# Sequential variants of an antibody Fv against a heavy metal-binding domain-containing protein

The target is the heavy metal-binding domain-containing protein from Bizionia. Residues are numbered sequentially along each chain shown.

Target sequence: MIVTTTASVEGYKIIEYKGLVSASTVHSKVTSFMYRVEKFLESMEDNIDEAKQDALEKLQVKTQAINANAIVGVTIDMKTDTNTGYILLSVTGTAVTII

Starting heavy and light variable domains: VH: EVQLVESGGGLIQPGGSLRLSCAASGFEISDSVMSWVRQAPGKGLEWVSVIRRRGLILYADSVKGRFTISRDNSKNTLYLQMSSLRAEDTAVYYCARRAPADEYYWGQGTMVTVSS VL: DIQMTQSPFTLSASVGDRVTITCRASQSIFDDLNWYQQKPGKAPKLLIYAAYILQSGVPSRFSGSESGTDFTLTISSLQPEDFATYYCQQDLIYLYTFGQGTKVEIK

In silico complex, binder last:
Amino acid sequence: MIVTTTASVEGYKIIEYKGLVSASTVHSKVTSFMYRVEKFLESMEDNIDEAKQDALEKLQVKTQAINANAIVGVTIDMKTDTNTGYILLSVTGTAVTII
Amino acid sequence: EVQLVESGGGLIQPGGSLRLSCAASGFEISDSVMSWVRQAPGKGLEWVSVIRRRGLILYADSVKGRFTISRDNSKNTLYLQMSSLRAEDTAVYYCARRAPADEYYWGQGTMVTVSS
Amino acid sequence: DIQMTQSPFTLSASVGDRVTITCRASQSIFDDLNWYQQKPGKAPKLLIYAAYILQSGVPSRFSGSESGTDFTLTISSLQPEDFATYYCQQDLIYLYTFGQGTKVEIK
Repeated sequence: MIVTTTASVEGYKIIEYKGLVSASTVHSKVTSFMYRVEKFLESMEDNIDEAKQDALEKLQVKTQAINANAIVGVTIDMKTDTNTGYILLSVTGTAVTII
Repeated sequence: EVQLVESGGGLIQPGGSLRLSCAASGFEISDSVMSWVRQAPGKGLEWVSVIRRRGLILYADSVKGRFTISRDNSKNTLYLQMSSLRAEDTAVYYCARRAPADEYYWGQGTMVTVSS
Repeated sequence: DIQMTQSPFTLSASVGDRVTITCRASQSIFDDLNWYQQKPGKAPKLLIYAAYILQSGVPSRFSGSESGTDFTLTISSLQPEDFATYYCQQDLIYLYTFGQGTKVEIK
């Protein structure tokens, strides 16, 4: 499935707008402050990558469920709680049918 | 076709150790969130452990320090090493794949009985 | 930690009845709620994901809905094969916790 931040997909025509789709995920609490700063930063990087992948997969499944075959205008919003280390990641896009 | 086949269950004494295996086919476990979920006889489902695509590992508090989840990507196999087993660990242990939501798959389970 | 409180624990119904099972999350989980069916001696089977989307191959008599942190599984006309235990599961935060289960017994 094509997933893009652009409003359209070059070489394709949007024939139907199926509506807004969104998905969220919460990833990784910082589990120990007694680890070195390097391990904390590595954990945070892995968690951000995993959260992006998880949220985009949820978005695609929801798009398929409404019989669309692409997602355009995708935006990603990320919020972190510095006290707990939780990452809320939200993705939003427009589900469309392209030919 | 996706398949998950658990093995390694059996009868073990309290304090013993056991390693469960889950052979996967039809997908790469390195690309998936893989989990162990258990169910005591007549009871509900309980998450035990999860390993994420990038290798982040989490455990339920009830097993932390006693169980170790791991995977061997070359054998496409998920493991659960169980040690310091207790009677309350008696359950069917399921291997589960979390993928895009319509691709959730569960194995058949393997029974672990911890009894004197 | 997100607690999933499921009710009722047991329900008895006749073939053809409308059956409703509820699940409450201890905090907002958006629409990240799955419903599973489990028959005796079998692994759980995914019925519904994202609170209301039917898994492929699941009969249309199953539906899901949400209101805030309250989630509902409905079987519009209970069939003999729907005798099973049903679980909700939150799919937002690790370790994707389960509700306690609802056993549906057919009279």

All structures here are computed, and each change in affinity is a prediction read from how a structure prediction model rates the variant's interface; nothing is measured.

## 1. Heavy A101R

The first variant carries A101R in CDR-H3 of the heavy chain. In the parent, Ala101 makes only slight contact with the target's Val61. The substitution is expected to reduce affinity, and the parent stays as it was. The model no longer places the interface with confidence, so no new contact can be read. Bulk is a possible reason: arginine is far larger than alanine.

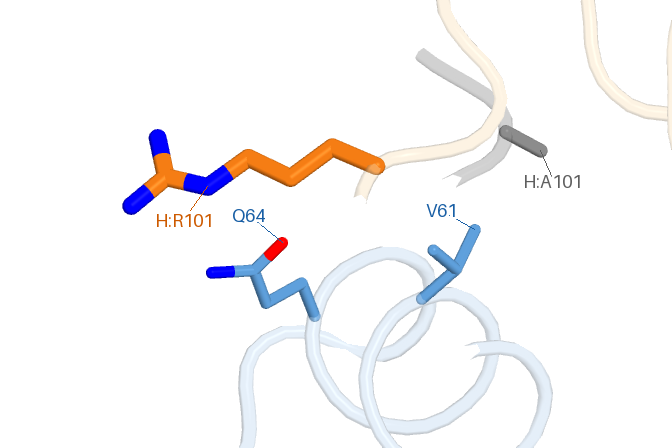
Heavy A101R near target residues Val61 and Gln64, with the old side chain in gray, the new one in orange and the target's residues in blue. These views use one predicted model apiece and draw its polar contacts as dashes; a bond that most other predictions lack is treated as absent in the text.

## 2. Heavy L56R

Leu56, in CDR-H2 of the heavy chain, lightly touches the target's Ser28 and Asn47. The variant replaces it with arginine, L56R. Predicted affinity decreases, and the parent is retained. Arg56 has no reliable placement against the target. The slight contacts of Leu56 do not explain the result.

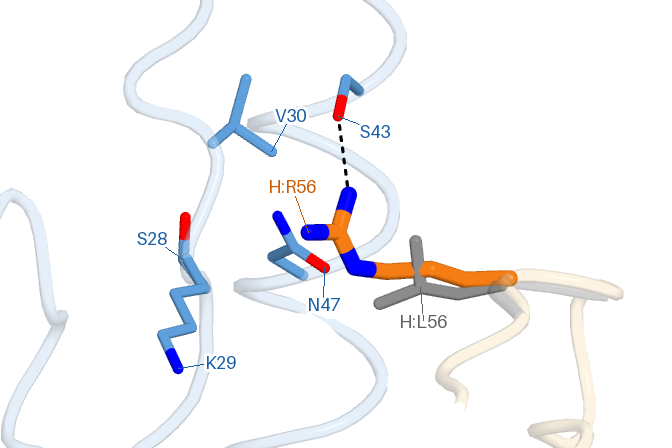
Heavy L56R near target residues Ser28, Lys29, Val30, Ser43 and Asn47.

## 3. Heavy V33T

V33T exchanges a nonpolar side chain in CDR-H1 of the heavy chain for a polar one of similar size. Val33 only grazes the target's Glu50. This variant, too, is expected to reduce affinity and is not carried forward. The predicted interface is uncertain, and so small a contact leaves the cause open.

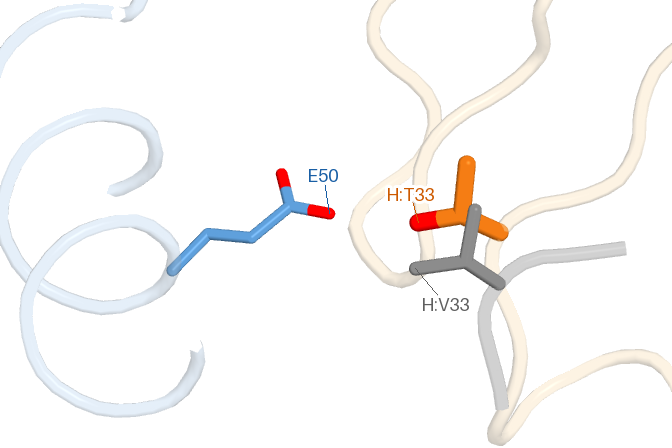
Heavy V33T near the target's Glu50.

## 4. Light A50L

In CDR-L2 of the light chain, Ala50 lies close to the target's Lys62 with little contact. The variant enlarges it to leucine, A50L. Predicted affinity is essentially unchanged, so the parent is kept. Leu50 does pack against the target's Lys58 and Lys62, and light Asp32 gains packing on Lys58. Perhaps a nonpolar side chain gains little from two charged lysines.

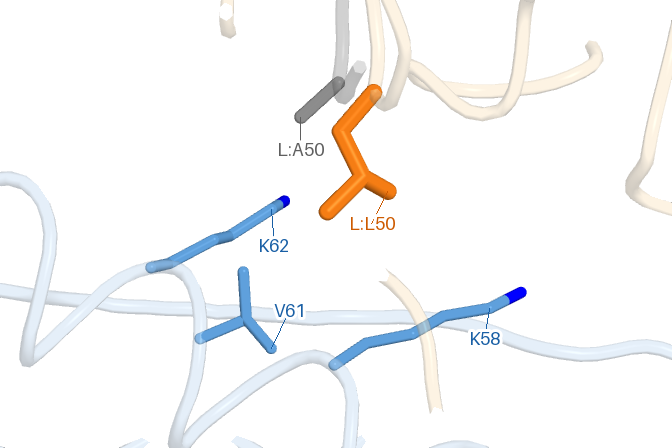
Light A50L near target residues Lys58, Val61 and Lys62.

## 5. Heavy R52I

Arg52 in CDR-H2 of the heavy chain hydrogen-bonds to the target's His27, packs on His27 and Glu50, and forms a salt bridge with Glu50. The variant is R52I. Its predicted affinity decreases, and Arg52 remains in the parent. No trustworthy interface is modelled for Ile52. Its side chain can form neither a hydrogen bond nor a salt bridge, which may contribute to the loss.

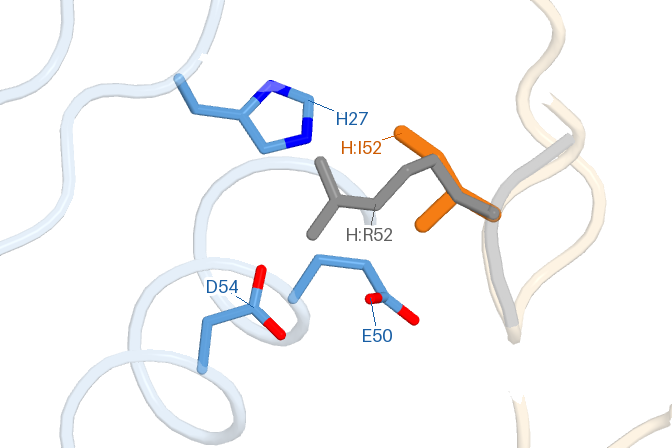
Heavy R52I near target residues His27, Glu50 and Asp54.

## 6. Heavy A99Y

Ala99, in CDR-H3 of the heavy chain, has no steady contact with the target. The variant places tyrosine there, A99Y. The substitution is expected to enhance affinity, and Tyr99 is carried into the new parent. The tyrosine packs on the target's Lys58, while the neighboring heavy Pro100 gives up its packing on Glu57. The larger aromatic side chain probably supplies contact surface that alanine lacks.

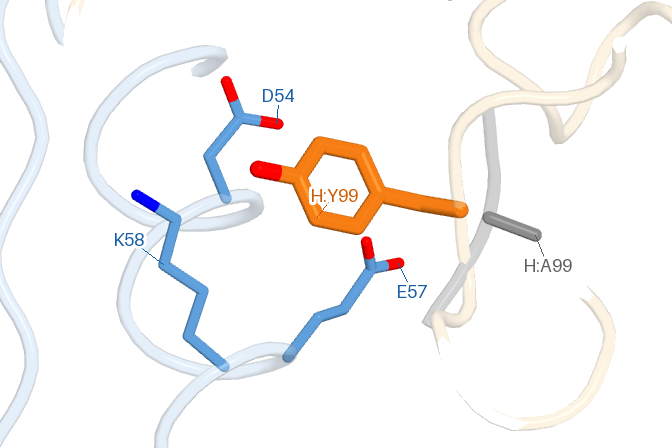
Heavy A99Y near target residues Asp54, Glu57 and Lys58.

## 7. Light D91W

In CDR-L3 of the light chain, Asp91 makes a hydrogen bond to the target's Lys58 through its backbone. The variant is D91W. A large decrease in affinity is predicted, and Asp91 is kept. The model finds no dependable placement for Trp91. Losing a negative charge close to a lysine is one plausible reason.

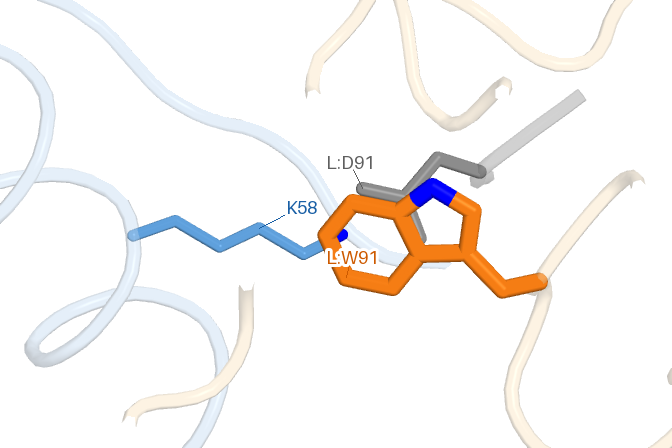
Light D91W near the target's Lys58.

## 8. Heavy A101R

A101R is tried again, now in the parent that carries heavy Tyr99. Here Ala101 packs on the target's Val61. Predicted affinity falls sharply, and alanine stays. Confidence in the interface is again lost. As before, the much larger side chain may be hard to accommodate at this position.

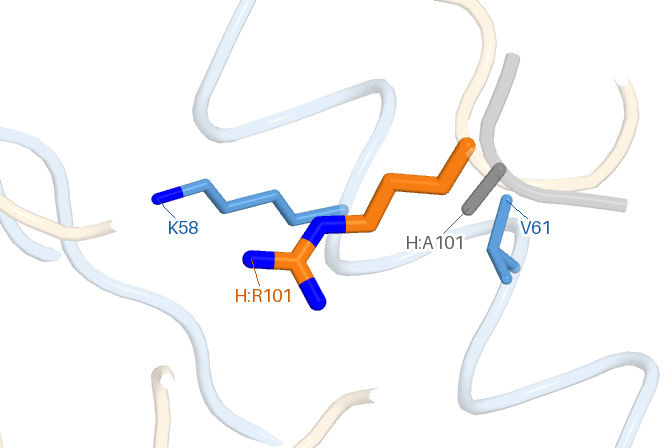
Heavy A101R near target residues Lys58 and Val61.

## 9. Heavy R53S

Arg53 in CDR-H2 of the heavy chain packs on the target's Glu50 and Gln53 and forms salt bridges with Glu50, Asp54 and Glu57. The variant shortens it to serine, R53S. It is expected to reduce affinity strongly, and the parent is unchanged. No firm contacts are predicted for Ser53. Serine is short and uncharged, so it cannot replace the salt bridges to this acidic patch, which likely accounts for much of the loss.

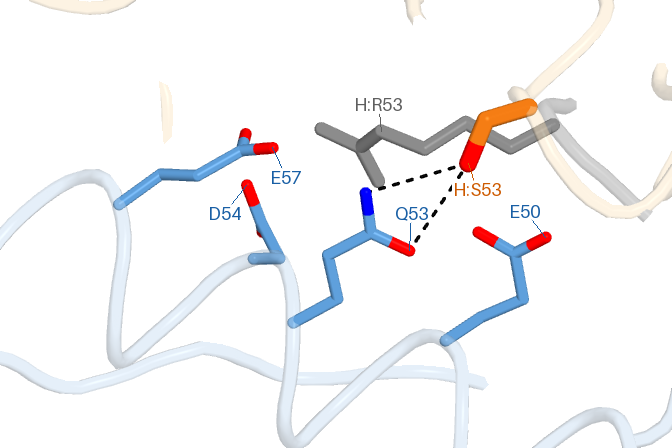
Heavy R53S near target residues Glu50, Gln53, Asp54 and Glu57.

## 10. Heavy D102L

Asp102, in CDR-H3 of the heavy chain, lies near the target's Gln64 but hardly contacts it. The variant is D102L. Predicted affinity increases, and Leu102 joins Tyr99 in the parent. Yet the leucine has no steady contact of its own with the target, so the contacts do not explain the gain.

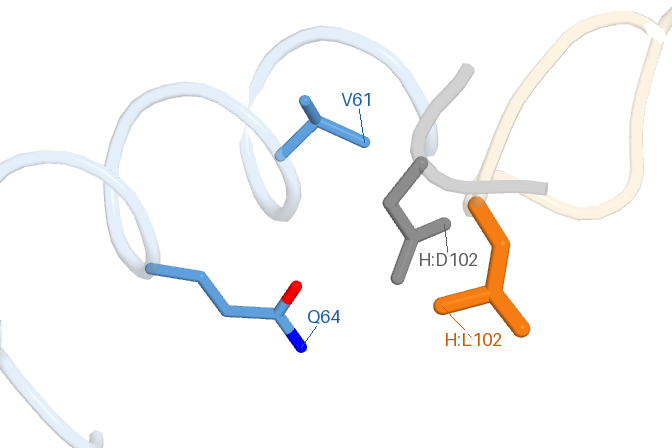
Heavy D102L near target residues Val61 and Gln64.

## 11. Heavy A101R

The parent now holds heavy Tyr99 and Leu102, and A101R is tested against it. Ala101 has slight contact with the target's Glu57 and Val61. The variant is expected to reduce affinity and is set aside. This time Arg101 is placed, but it touches the same two residues just as lightly. Heavy Arg52 regains a salt bridge with Glu50, which evidently does not offset the loss. The added bulk earns no firm contact.

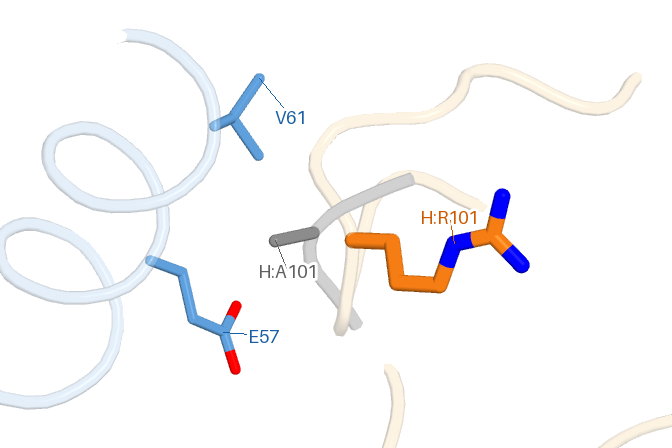
Heavy A101R near target residues Glu57 and Val61.

## 12. Heavy L56R

L56R also returns in this parent, where heavy Leu56 packs on the target's Val30, Asp46 and Asn47. Predicted affinity decreases, and leucine is kept. Arg56 hydrogen-bonds to Ser43 and Asn47 and still packs on Asn47, but the packing on Val30 and Asp46 is gone. The new polar contacts may not repay the lost nonpolar contact with Val30.

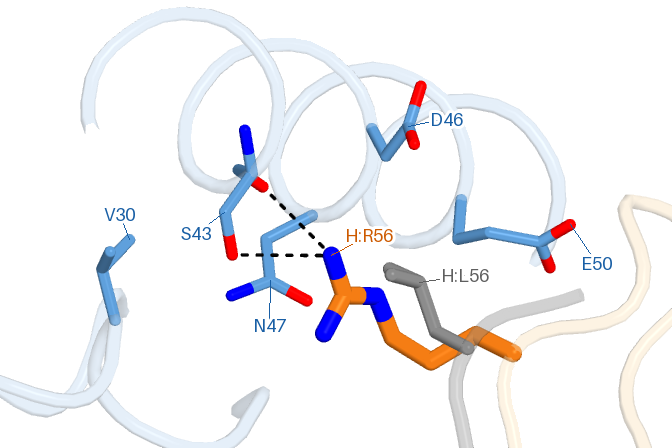
Heavy L56R near target residues Val30, Ser43, Asp46, Asn47 and Glu50.

## 13. Heavy A101M

A nonpolar replacement is tried at heavy position 101, where alanine lightly touches the target's Glu57 and Val61. The variant is A101M. It is expected to reduce affinity, so the parent does not change. Met101 makes only faint contact with Val61 and Gln64, and heavy Leu56 loses its packing on Asp46. Since methionine is uncharged, charge alone cannot explain the difficulty here; size remains a possible cause.

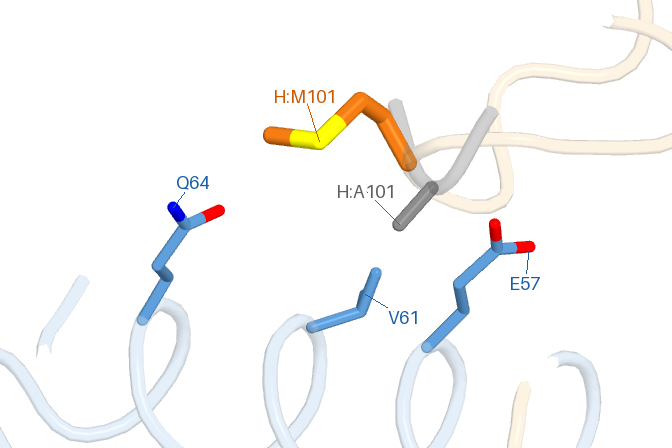
Heavy A101M near target residues Glu57, Val61 and Gln64.

## 14. Light L92M

Leu92 in CDR-L3 of the light chain packs on the target's Ser24, Thr25 and Val26, and its backbone hydrogen-bonds to the backbone of Val26. The variant is L92M. Predicted affinity drops by a large margin, and leucine stays. Met92 keeps only the packing on Val26. Both side chains are nonpolar, so the lost packing and backbone hydrogen bond are the likelier explanation.

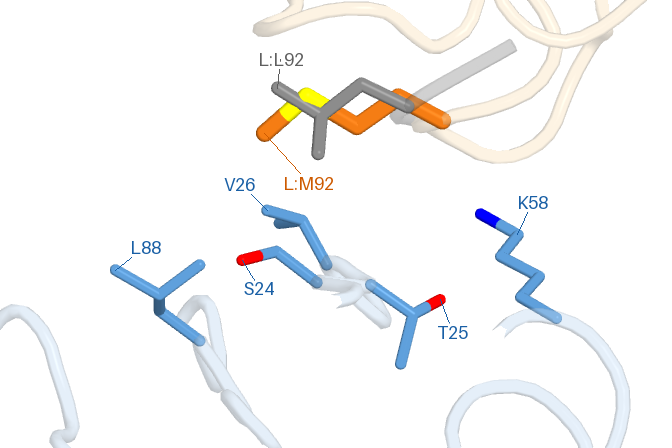
Light L92M near target residues Ser24, Thr25, Val26, Lys58 and Leu88.

## 15. Heavy R52E/L56R/P100A/A101R

Four heavy-chain substitutions are made together, R52E/L56R in CDR-H2 and P100A/A101R in CDR-H3. In the parent, Arg52 hydrogen-bonds to the target's His27 and Asn47 and packs on His27 and Glu50. Leu56 packs on Val30, Asp46 and Asn47, while Pro100 and Ala101 make slight contacts, both with Glu57 and the latter also with Val61.

Predicted affinity increases, and all four enter the parent. Arg101 now forms a salt bridge with Asp54 and packs on Thr25, Asp54 and Lys58. Ala100 makes a backbone hydrogen bond to Glu57 and packs on Glu57 and Lys58. Arg56 hydrogen-bonds to Ser28 and Asn47 and packs on Asn47. Glu52 packs on Glu50, although it lies near the like charges of Glu50 and Asp54.

Elsewhere, heavy Tyr99 gains packing on Val61 and light Phe30 on Leu88, while light Asp91 exchanges its backbone hydrogen bond to Lys58 for a salt bridge. The new contacts of Arg101 may contribute, but the gain belongs to the group and cannot be divided.

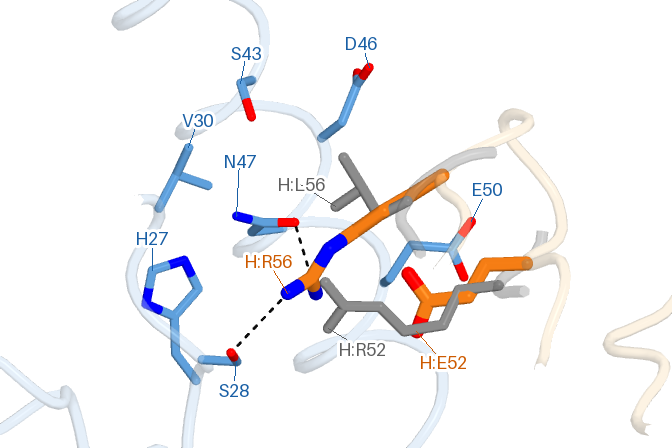
Heavy R52E and L56R near target residues His27, Ser28, Val30, Ser43, Asp46, Asn47 and Glu50.

## 16. Light Y49L/I53M/D91T/L92H

This variant changes four light-chain residues: Y49L in the framework, I53M in CDR-L2, and D91T/L92H in CDR-L3. Tyr49 packs on the target's Val61, and Ile53 on Lys62 and Ala65. Asp91 forms a salt bridge with Lys58, and Leu92 packs on Ser24, Thr25 and Val26 and shares a backbone hydrogen bond with Val26.

The combination is expected to reduce affinity, and none of it is carried forward. Leu49 and Met53 keep the packing of the residues they replace. Thr91 has no steady contact, and His92 retains only Val26. On the heavy chain, Arg56 loses packing on Asn47 and Arg101 on Lys58, while Glu52 no longer lies near Asp54. The losses at 91 and 92 fit the decrease, though no single substitution can be blamed.

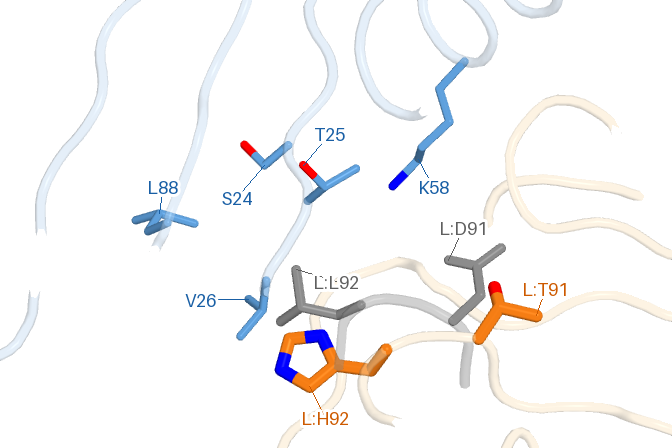
Light L92H and D91T near target residues Ser24, Thr25, Val26, Lys58 and Leu88.

## 17. Light D32N

Asp32 in CDR-L1 of the light chain forms a salt bridge with the target's Lys58. The variant is D32N, which removes the charge but keeps the side chain nearly the same size. Predicted affinity increases, and Asn32 becomes part of the parent. It hydrogen-bonds to both Ser24 and Lys58, while light Phe30 and Leu92 lose their packing on Ser24. Light Asp91 still forms a salt bridge with Lys58, which may make the charge at 32 dispensable.

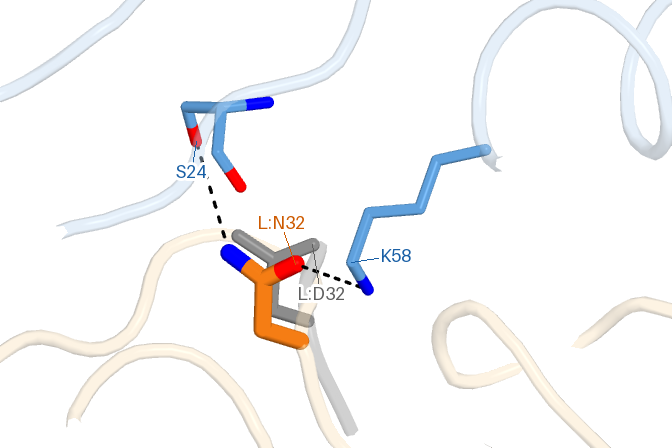
Light D32N near target residues Ser24 and Lys58.

## The final design

The overall best is this last parent, with heavy R52E/L56R/A99Y/P100A/A101R/D102L and light D32N. Its predicted affinity is much higher than that of the starting design, and its interface is modelled with confidence.

Final heavy and light variable domains: VH: EVQLVESGGGLIQPGGSLRLSCAASGFEISDSVMSWVRQAPGKGLEWVSVIERRGRILYADSVKGRFTISRDNSKNTLYLQMSSLRAEDTAVYYCARRYARLEYYWGQGTMVTVSS VL: DIQMTQSPFTLSASVGDRVTITCRASQSIFDNLNWYQQKPGKAPKLLIYAAYILQSGVPSRFSGSESGTDFTLTISSLQPEDFATYYCQQDLIYLYTFGQGTKVEIK

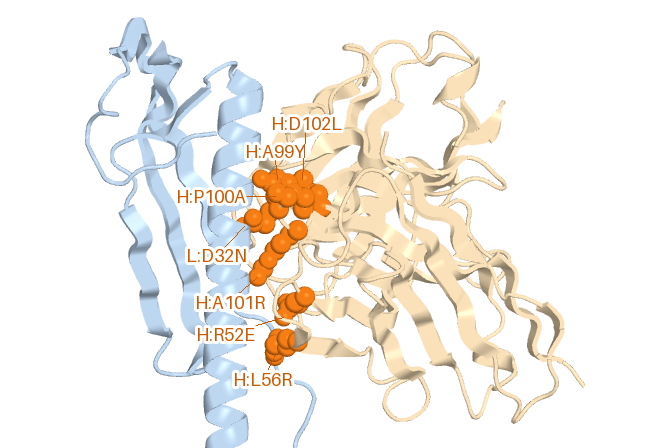
The whole final complex, with the target in pale blue, the binder in pale orange and the side chains that differ from the start as orange spheres.

## What this target wants from a binder

The predictions favor positive charge from the heavy chain against the target's acidic residues Asp46, Asp49, Glu50, Asp54 and Glu57. Arg53 is the best-supported case, since serine there is costly. Arg54 forms salt bridges with Asp46 and Asp49 but is never varied. At 52, isoleucine is unfavorable, while glutamate is tolerated only within a group, so it is no general recommendation.

In CDR-H3, an aromatic residue at 99 is favored, as is leucine at 102, for reasons the contacts do not show. Position 101 depends on its surroundings: arginine and methionine are unfavorable alone, yet arginine is accepted alongside R52E/L56R/P100A. Arginine at 56 likewise fails alone and is accepted only in that group.

The light chain meets Lys58 and Lys62. Keeping aspartate at 91 is favored, and asparagine suits 32. Asp31 forms a salt bridge with Lys62 but is untested. Leucine at 92 fits the strand at Ser24, Thr25 and Val26: methionine is strongly unfavorable, and histidine appears only in an unfavorable group. Leucine at 50 adds contact without predicted benefit.

The predictions therefore advise against removing charge at heavy 53 or light 91, replacing light Leu92, or enlarging heavy Ala101 without accompanying changes.